Biochemist: The target is the bacterial RNA-binding protein KhpA: MAVEELVSYIVKGLVDSPDHVLVNKVEGESTIMLELVVHPDDVELVRGEGGETLRHLKAVVSAASGRRKAILELMDGGSESSGEE

The starting nanobody, numbered sequentially along its chain, is: QVQLQESGGGLVQPGGSLRLSCAASGSLLSLRAIGWYRQDPGKGRELVALIYSDGATNYAGSVKGRFTISRDNAKNTVYLEMSSLKPEDTAVYYCNAYRAGPFGLNIVFWGQGTQVTVSS

Here is the predicted structure of the unmutated complex.
Amino acid sequence: MAVEELVSYIVKGLVDSPDHVLVNKVEGESTIMLELVVHPDDVELVRGEGGETLRHLKAVVSAASGRRKAILELMDGGSESSGEE
Amino acid sequence: QVQLQESGGGLVQPGGSLRLSCAASGSLLSLRAIGWYRQDPGKGRELVALIYSDGATNYAGSVKGRFTISRDNAKNTVYLEMSSLKPEDTAVYYCNAYRAGPFGLNIVFWGQGTQVTVSS
Repeated sequence: MAVEELVSYIVKGLVDSPDHVLVNKVEGESTIMLELVVHPDDVELVRGEGGETLRHLKAVVSAASGRRKAILELMDGGSESSGEE
Repeated sequence: QVQLQESGGGLVQPGGSLRLSCAASGSLLSLRAIGWYRQDPGKGRELVALIYSDGATNYAGSVKGRFTISRDNAKNTVYLEMSSLKPEDTAVYYCNAYRAGPFGLNIVFWGQGTQVTVSS
């Protein structure tokens, strides 16, 4: 199962509006960027308390991509995973 | 396959308005979603607004209440009406579309971008 398929599958199981889940894969030389969009009402479900759910999802993505660096970003105008922006 | 042509960008003063247009080469109803992202140099790409084939809309919190996405299916065109513009809205705005792809994924399309500059 490709990492973008895994993300789509997991996120559709987390949200109330699975038909609004969109995943864009951007491949670089050494990285895979996954850009995730969900229904606005589902943002907090994906993020979780204190960003905990999103952090775990990012860890799963990194592990599932094998040796390439996979980066998951939630594309809804919310905070980035590092919290510095 | 799907080609997206943006227009309507430009220079505007704070508090001003602009209307962006994105013409698609095929039926909007064949797309899962179509809308707008923006990117400021040195920052990541940010969702602005999307409209799904079912008519549902998704707006970034920073633009909600100021921007309105709409579509004209007869013209295969999506519009972004921007009002109460702020310097923070300065960016290249990209039209973006999602079509259903194999294995339950999406095929993603991008326009070339149009510059919006909000400056006094």

Structural biologist: Nothing here is measured in a lab; the structures and the effect of each change are all computed predictions.

Biochemist: In predicted binding, is the nanobody's N106->E an improvement or a regression?

Structural biologist: A large regression. In CDR3, N106 hydrogen-bonds to the backbone of target V23, and with glutamate no reliable complex emerges. Trading an amide that can donate hydrogen bonds for a longer, charged acceptor probably suits this strand poorly.

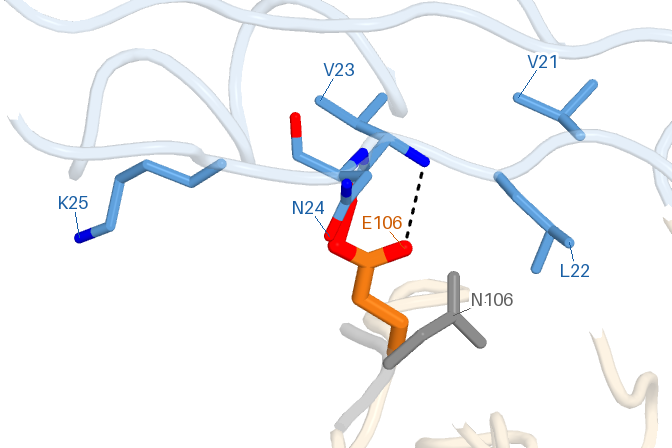
N106->E near target L22, V23 and N24, with the old side chain gray, the new one orange and the target blue. In every panel, a dashed line is a polar contact in that particular model; the text follows the consensus of the predictions, so the two can differ.

Biochemist: Is Y52->N an expected upgrade or downgrade?

Structural biologist: A steep downgrade. In CDR2, Y52 rests against target H20 and L22 and hydrogen-bonds to the H20 backbone. Asparagine likely lacks the reach and surface to do both, and the binding position becomes uncertain.

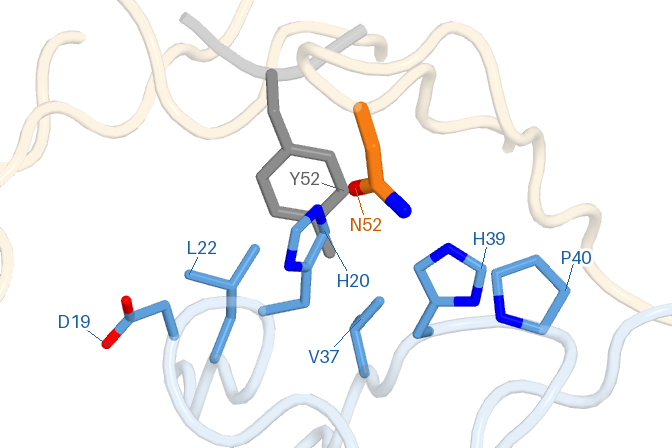
Y52->N near target H20 and L22.

Biochemist: What's the predicted outcome of Y52->F, F103->L and N106->G?

Structural biologist: A large reduction, with no dependable pose. The side-chain hydrogen bonds to the target's H20 and V23 backbones become impossible, whereas F103 only grazed target E5. The three effects can't be separated.

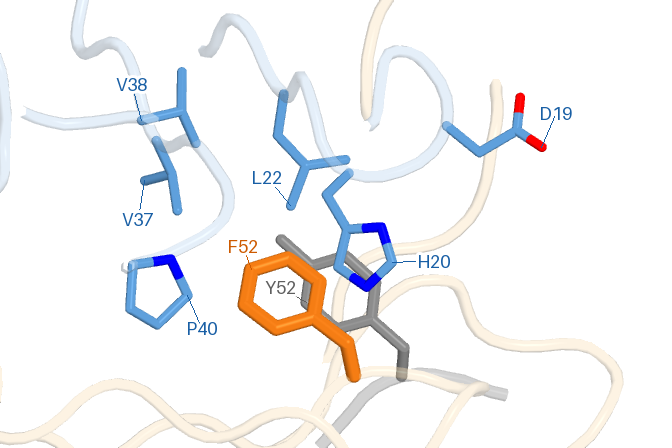
Y52->F near target H20, L22 and V37.

Biochemist: Sort A56->V by prediction: stronger binder, weaker binder or no change?

Structural biologist: Stronger, so it becomes the working design. Alanine in CDR2 touched target H20; valine also reaches H39, plausibly filling space beside both rings. The binder's R32 gains a hydrogen bond to the target's V21 backbone too.

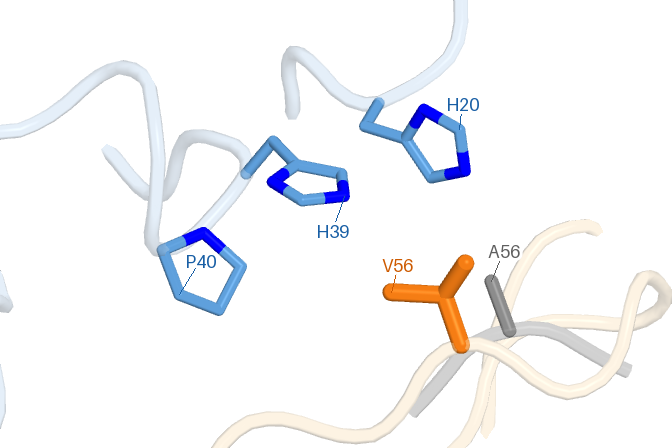
A56->V near target H20, H39 and P40.

Biochemist: Does Y52->T model as an improvement or a regression on that design?

Structural biologist: A large regression. Threonine still touches target H20 but loses its backbone hydrogen bond and the L22 contact, and the binder's R32 lets go of target V21. A hydroxyl on so short a side chain apparently can't replace tyrosine's.

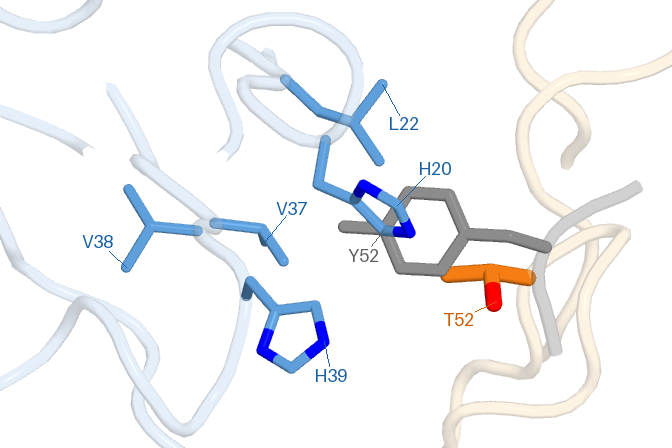
Y52->T near target H20 and L22.

Biochemist: Are N58->D, Y98->R and L105->I together a predicted upgrade or downgrade?

Structural biologist: A major downgrade, without a trustworthy pose. N58 hydrogen-bonded to the target's V38 backbone, Y98 lay against its L22, and L105 against its E4 and E5. Aspartate can't donate that bond and arginine brings charge to a leucine, but either explanation is conjecture.

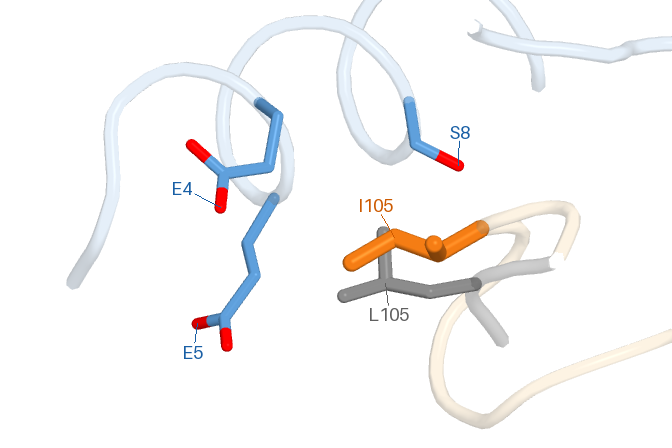
L105->I, overlaid on the earlier design's pose, near target E4, E5 and S8.

Biochemist: What's the computed outcome of A33->V, D54->S and G104->I?

Structural biologist: A large reduction, despite added contacts. V33 presses on target L22, and I104 meets the target's E5, S8 and Y9 while keeping its backbone bonds. S54 loses aspartate's hydrogen bond to target H20, and V56 slips off target H39. These contacts don't readily explain so large a drop.

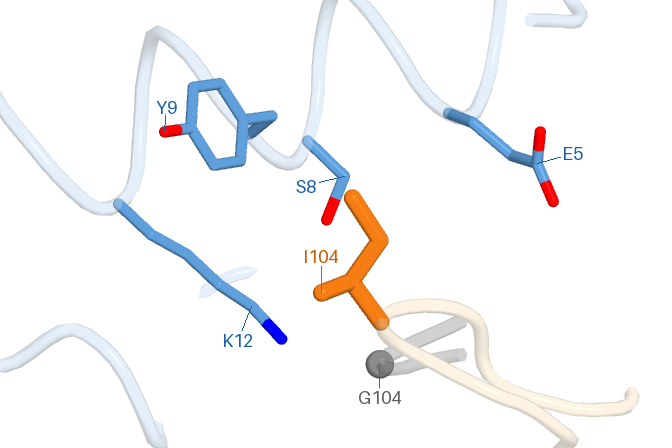
G104->I near target E5, S8, Y9 and K12.

Biochemist: Is Y52->F with T57->D and N58->H predicted stronger, weaker or unchanged?

Structural biologist: Weaker. F52 still covers target H20 and L22 but cannot bond to the H20 backbone. H58 preserves asparagine's contacts with target V38 and P40, and position 57 only brushes P40 either way. The missing hydroxyl is a plausible cause, though it isn't isolated.

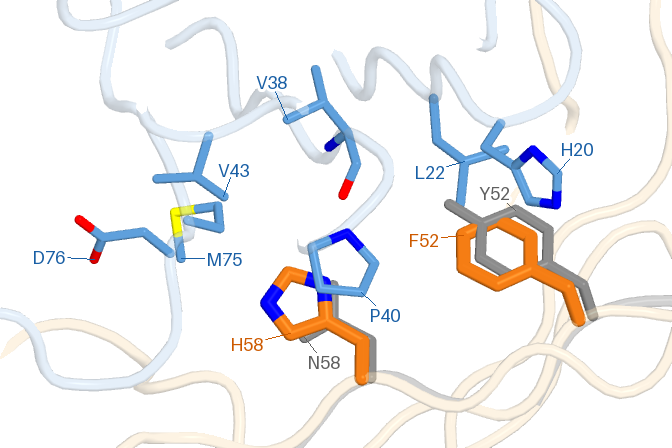
N58->H and Y52->F near target H20, L22, V38 and P40.

Biochemist: Do Y52->L, N58->T and Y98->W compute as an improvement or a regression?

Structural biologist: A severe regression, with no credible placement. Leucine can't bond to the target's H20 backbone, threonine may fall short of its V38, and tryptophan may crowd its L22.

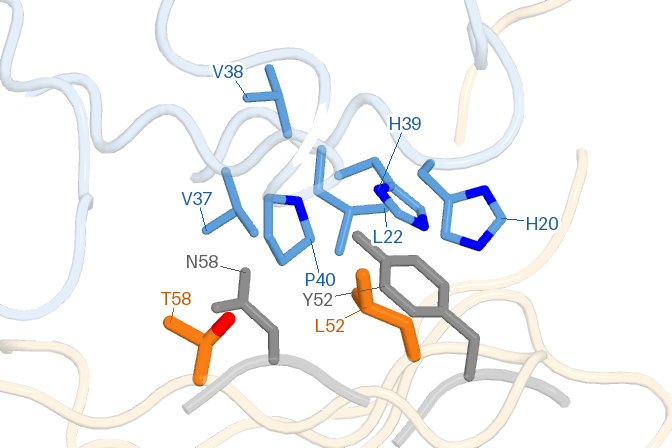
Y52->L and N58->T near target H20, L22, V38 and P40.

Biochemist: Is L28->F with R32->Q and N58->H an expected upgrade or downgrade?

Structural biologist: An upgrade, and all three enter the working design. In CDR1, R32 sat near target K12, positive against positive. Neutral glutamine removes that pairing and keeps the target's L22 contact and D19 backbone bond, though not the V21 bond. H58 retains asparagine's contacts, and position 28 has no lasting ones. Charge relief may help, but no single change can claim the gain.

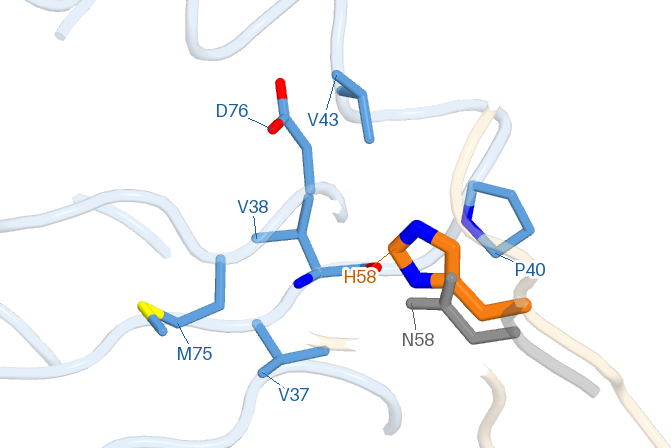
N58->H near target V38, P40 and M75.

Biochemist: What's the predicted outcome of Y52->K, H58->S and Y98->L?

Structural biologist: A large reduction, leaving the pose unresolved. Three rings disappear that lay against the target's H20, L22 and P40. Flexible or smaller replacements probably cover those surfaces poorly.

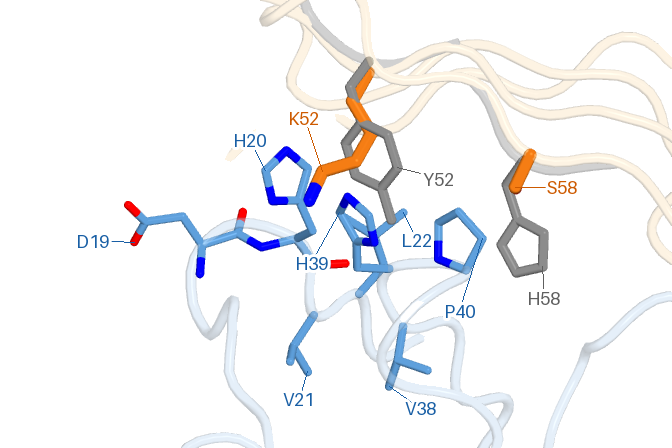
H58->S and Y52->K, overlaid on the earlier design's pose, near target H20, L22 and P40.

Biochemist: Where do predictions put V56->G, G104->A and N106->Q: stronger, weaker or unchanged?

Structural biologist: Weaker. G56 loses target H39 and scarcely reaches H20. Q106 bonds to the target's V21 backbone, giving up both of asparagine's bonds to V23. A104 adds a backbone bond to target K12, which seemingly doesn't compensate.

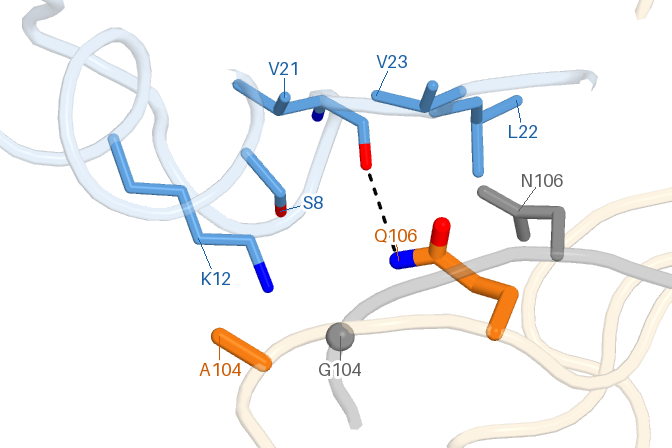
N106->Q and G104->A near target S8, K12, V21 and V23.

Biochemist: Is D54->S alone a predicted improvement or regression?

Structural biologist: Neither; it performs on par, and D54 stays. Here serine also hydrogen-bonds to target H20, suggesting that the negative charge is dispensable.

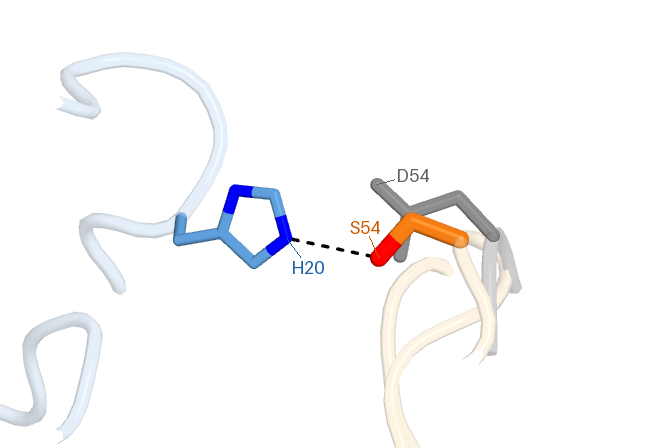
D54->S beside target H20.

Biochemist: Does N106->W model as an upgrade or a downgrade?

Structural biologist: A sharp downgrade. Tryptophan still touches target L22 and bonds to the V21 backbone, but both bonds to V23 vanish, as does neighboring L105's contact with it. The bulk may push CDR3 off that part of the strand.

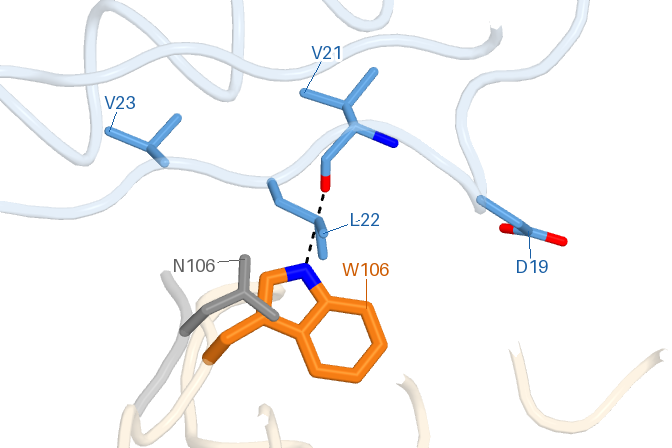
N106->W near target V21, L22 and V23.

Biochemist: What's the expected outcome of Y52->H, V56->G and N106->T?

Structural biologist: A large reduction, with no convincing complex. All three side chains shrink, which could loosen CDR2 from target H20 and H39 and CDR3 from target V23 at once.

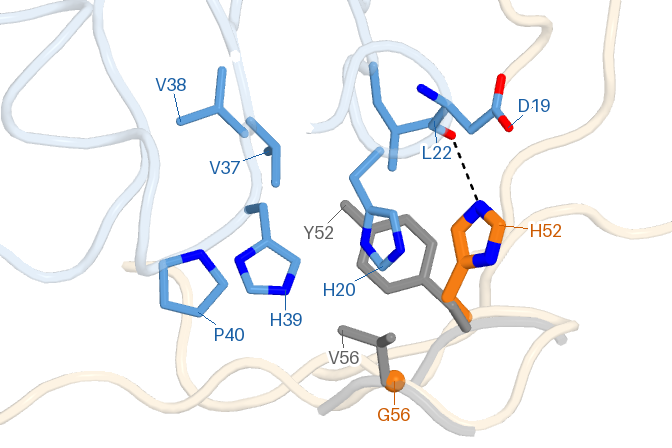
Y52->H and V56->G near target H20, L22 and H39.

Biochemist: Is S30->G with I34->M and R99->L computed as stronger, weaker or unchanged?

Structural biologist: Stronger, and all three join the working design. None of these CDR1 and CDR3 positions touches the target consistently, before or after, so contacts don't explain it. An effect on loop shape is possible.

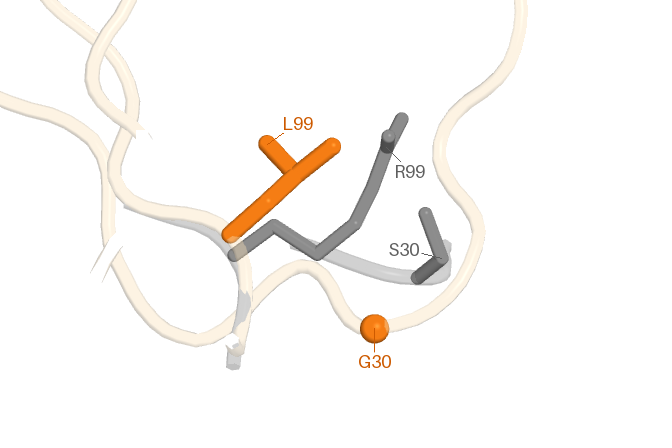
S30->G and R99->L, with no target residue close enough to draw.

Biochemist: Are Y52->K, Y98->I and G104->Q a predicted improvement or regression?

Structural biologist: A large regression, and the model can't place the binder reliably. Both tyrosines against target L22 are gone, and a side chain appears where glycine's backbone bonded to target S8. Losing the rings may matter, but the changes are confounded.

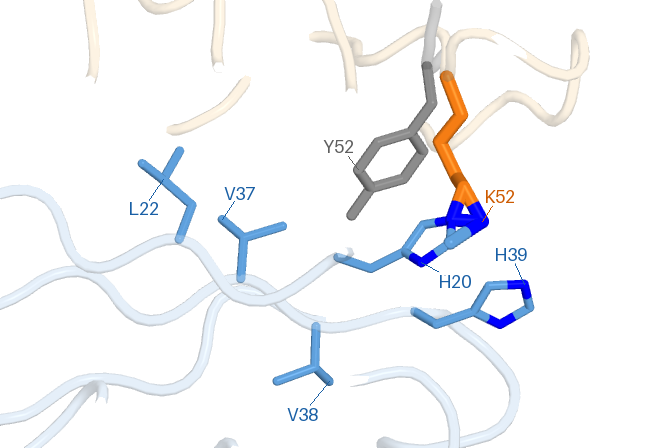
Y52->K near target H20, L22 and V37.

Biochemist: Is V56->S with Y98->I and G104->K an expected upgrade or downgrade?

Structural biologist: A heavy downgrade, again without a settled pose. Serine offers target H20 and H39 less nonpolar surface, isoleucine removes a ring from target L22, and lysine could be repelled by target K12. Any might contribute.

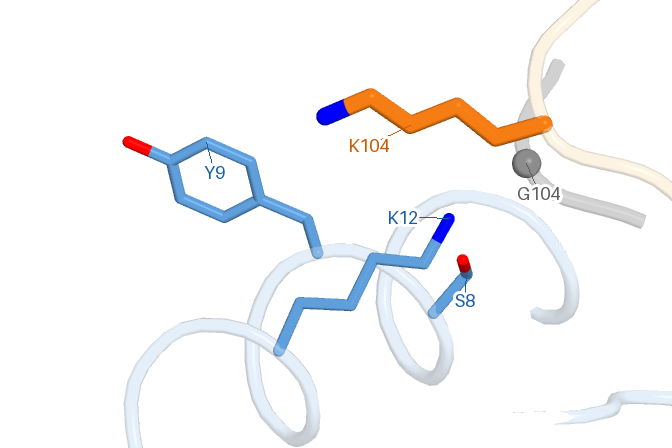
G104->K, overlaid on the earlier design's pose, near target S8, Y9 and K12.

Biochemist: What's the modelled outcome of Y52->F, T57->I and Y98->E?

Structural biologist: A large reduction. F52 keeps its packing but loses the target's H20 backbone bond, and I57 only skims target P40. E98 still touches target L22 and adds a hydrogen bond to N24, yet the main chains of binder N106 and target V23 unpair. The new polar contacts apparently don't replace those backbone bonds.

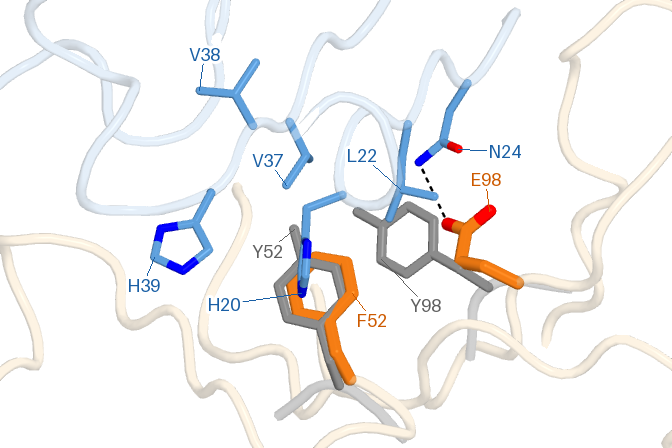
Y52->F and Y98->E near target H20, L22 and N24.

Biochemist: Which design is best overall?

Structural biologist: The one carrying L28->F, S30->G, R32->Q, I34->M, A56->V, N58->H and R99->L. It is predicted to bind far better than the start, with a confidently modelled interface: QVQLQESGGGLVQPGGSLRLSCAASGSFLGLQAMGWYRQDPGKGRELVALIYSDGVTHYAGSVKGRFTISRDNAKNTVYLEMSSLKPEDTAVYYCNAYLAGPFGLNIVFWGQGTQVTVSS

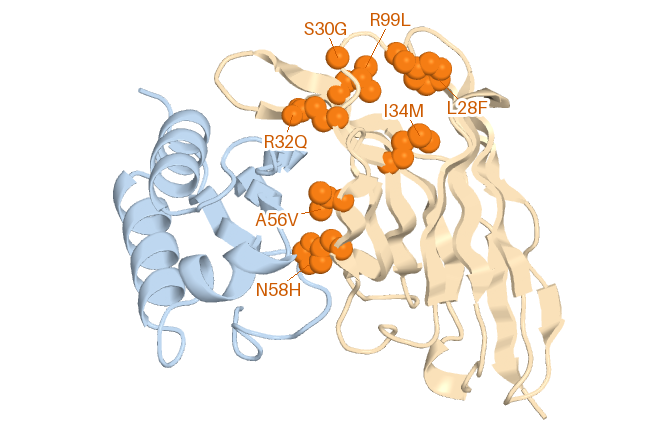
The final complex, with the target pale blue, the binder pale orange and the changed side chains as orange spheres.

Biochemist: What does this target want from a binder?

Structural biologist: The predictions favor hydrogen bonds to its exposed backbone, with packing around its H20 and L22. On the binder, that means tyrosine at 52 for both roles and asparagine at 106 to engage target V23. Every variant replacing either fares worse.

They also favor valine at 56 against target H20 and H39, and a small hydrogen-bonding residue at 54. Histidine or asparagine at 58 reaches the target's V38 backbone. Neutral Q32, Y98 beside target L22, and G104 and L105 against the target's helix appear in the best design, though their roles are tested only in combinations. Framework Y37 and L47 cover target M75, untested.

The predictions argue against shrinking position 52, putting bulk or negative charge at 106, and trading backbone hydrogen bonds for extra contacts elsewhere.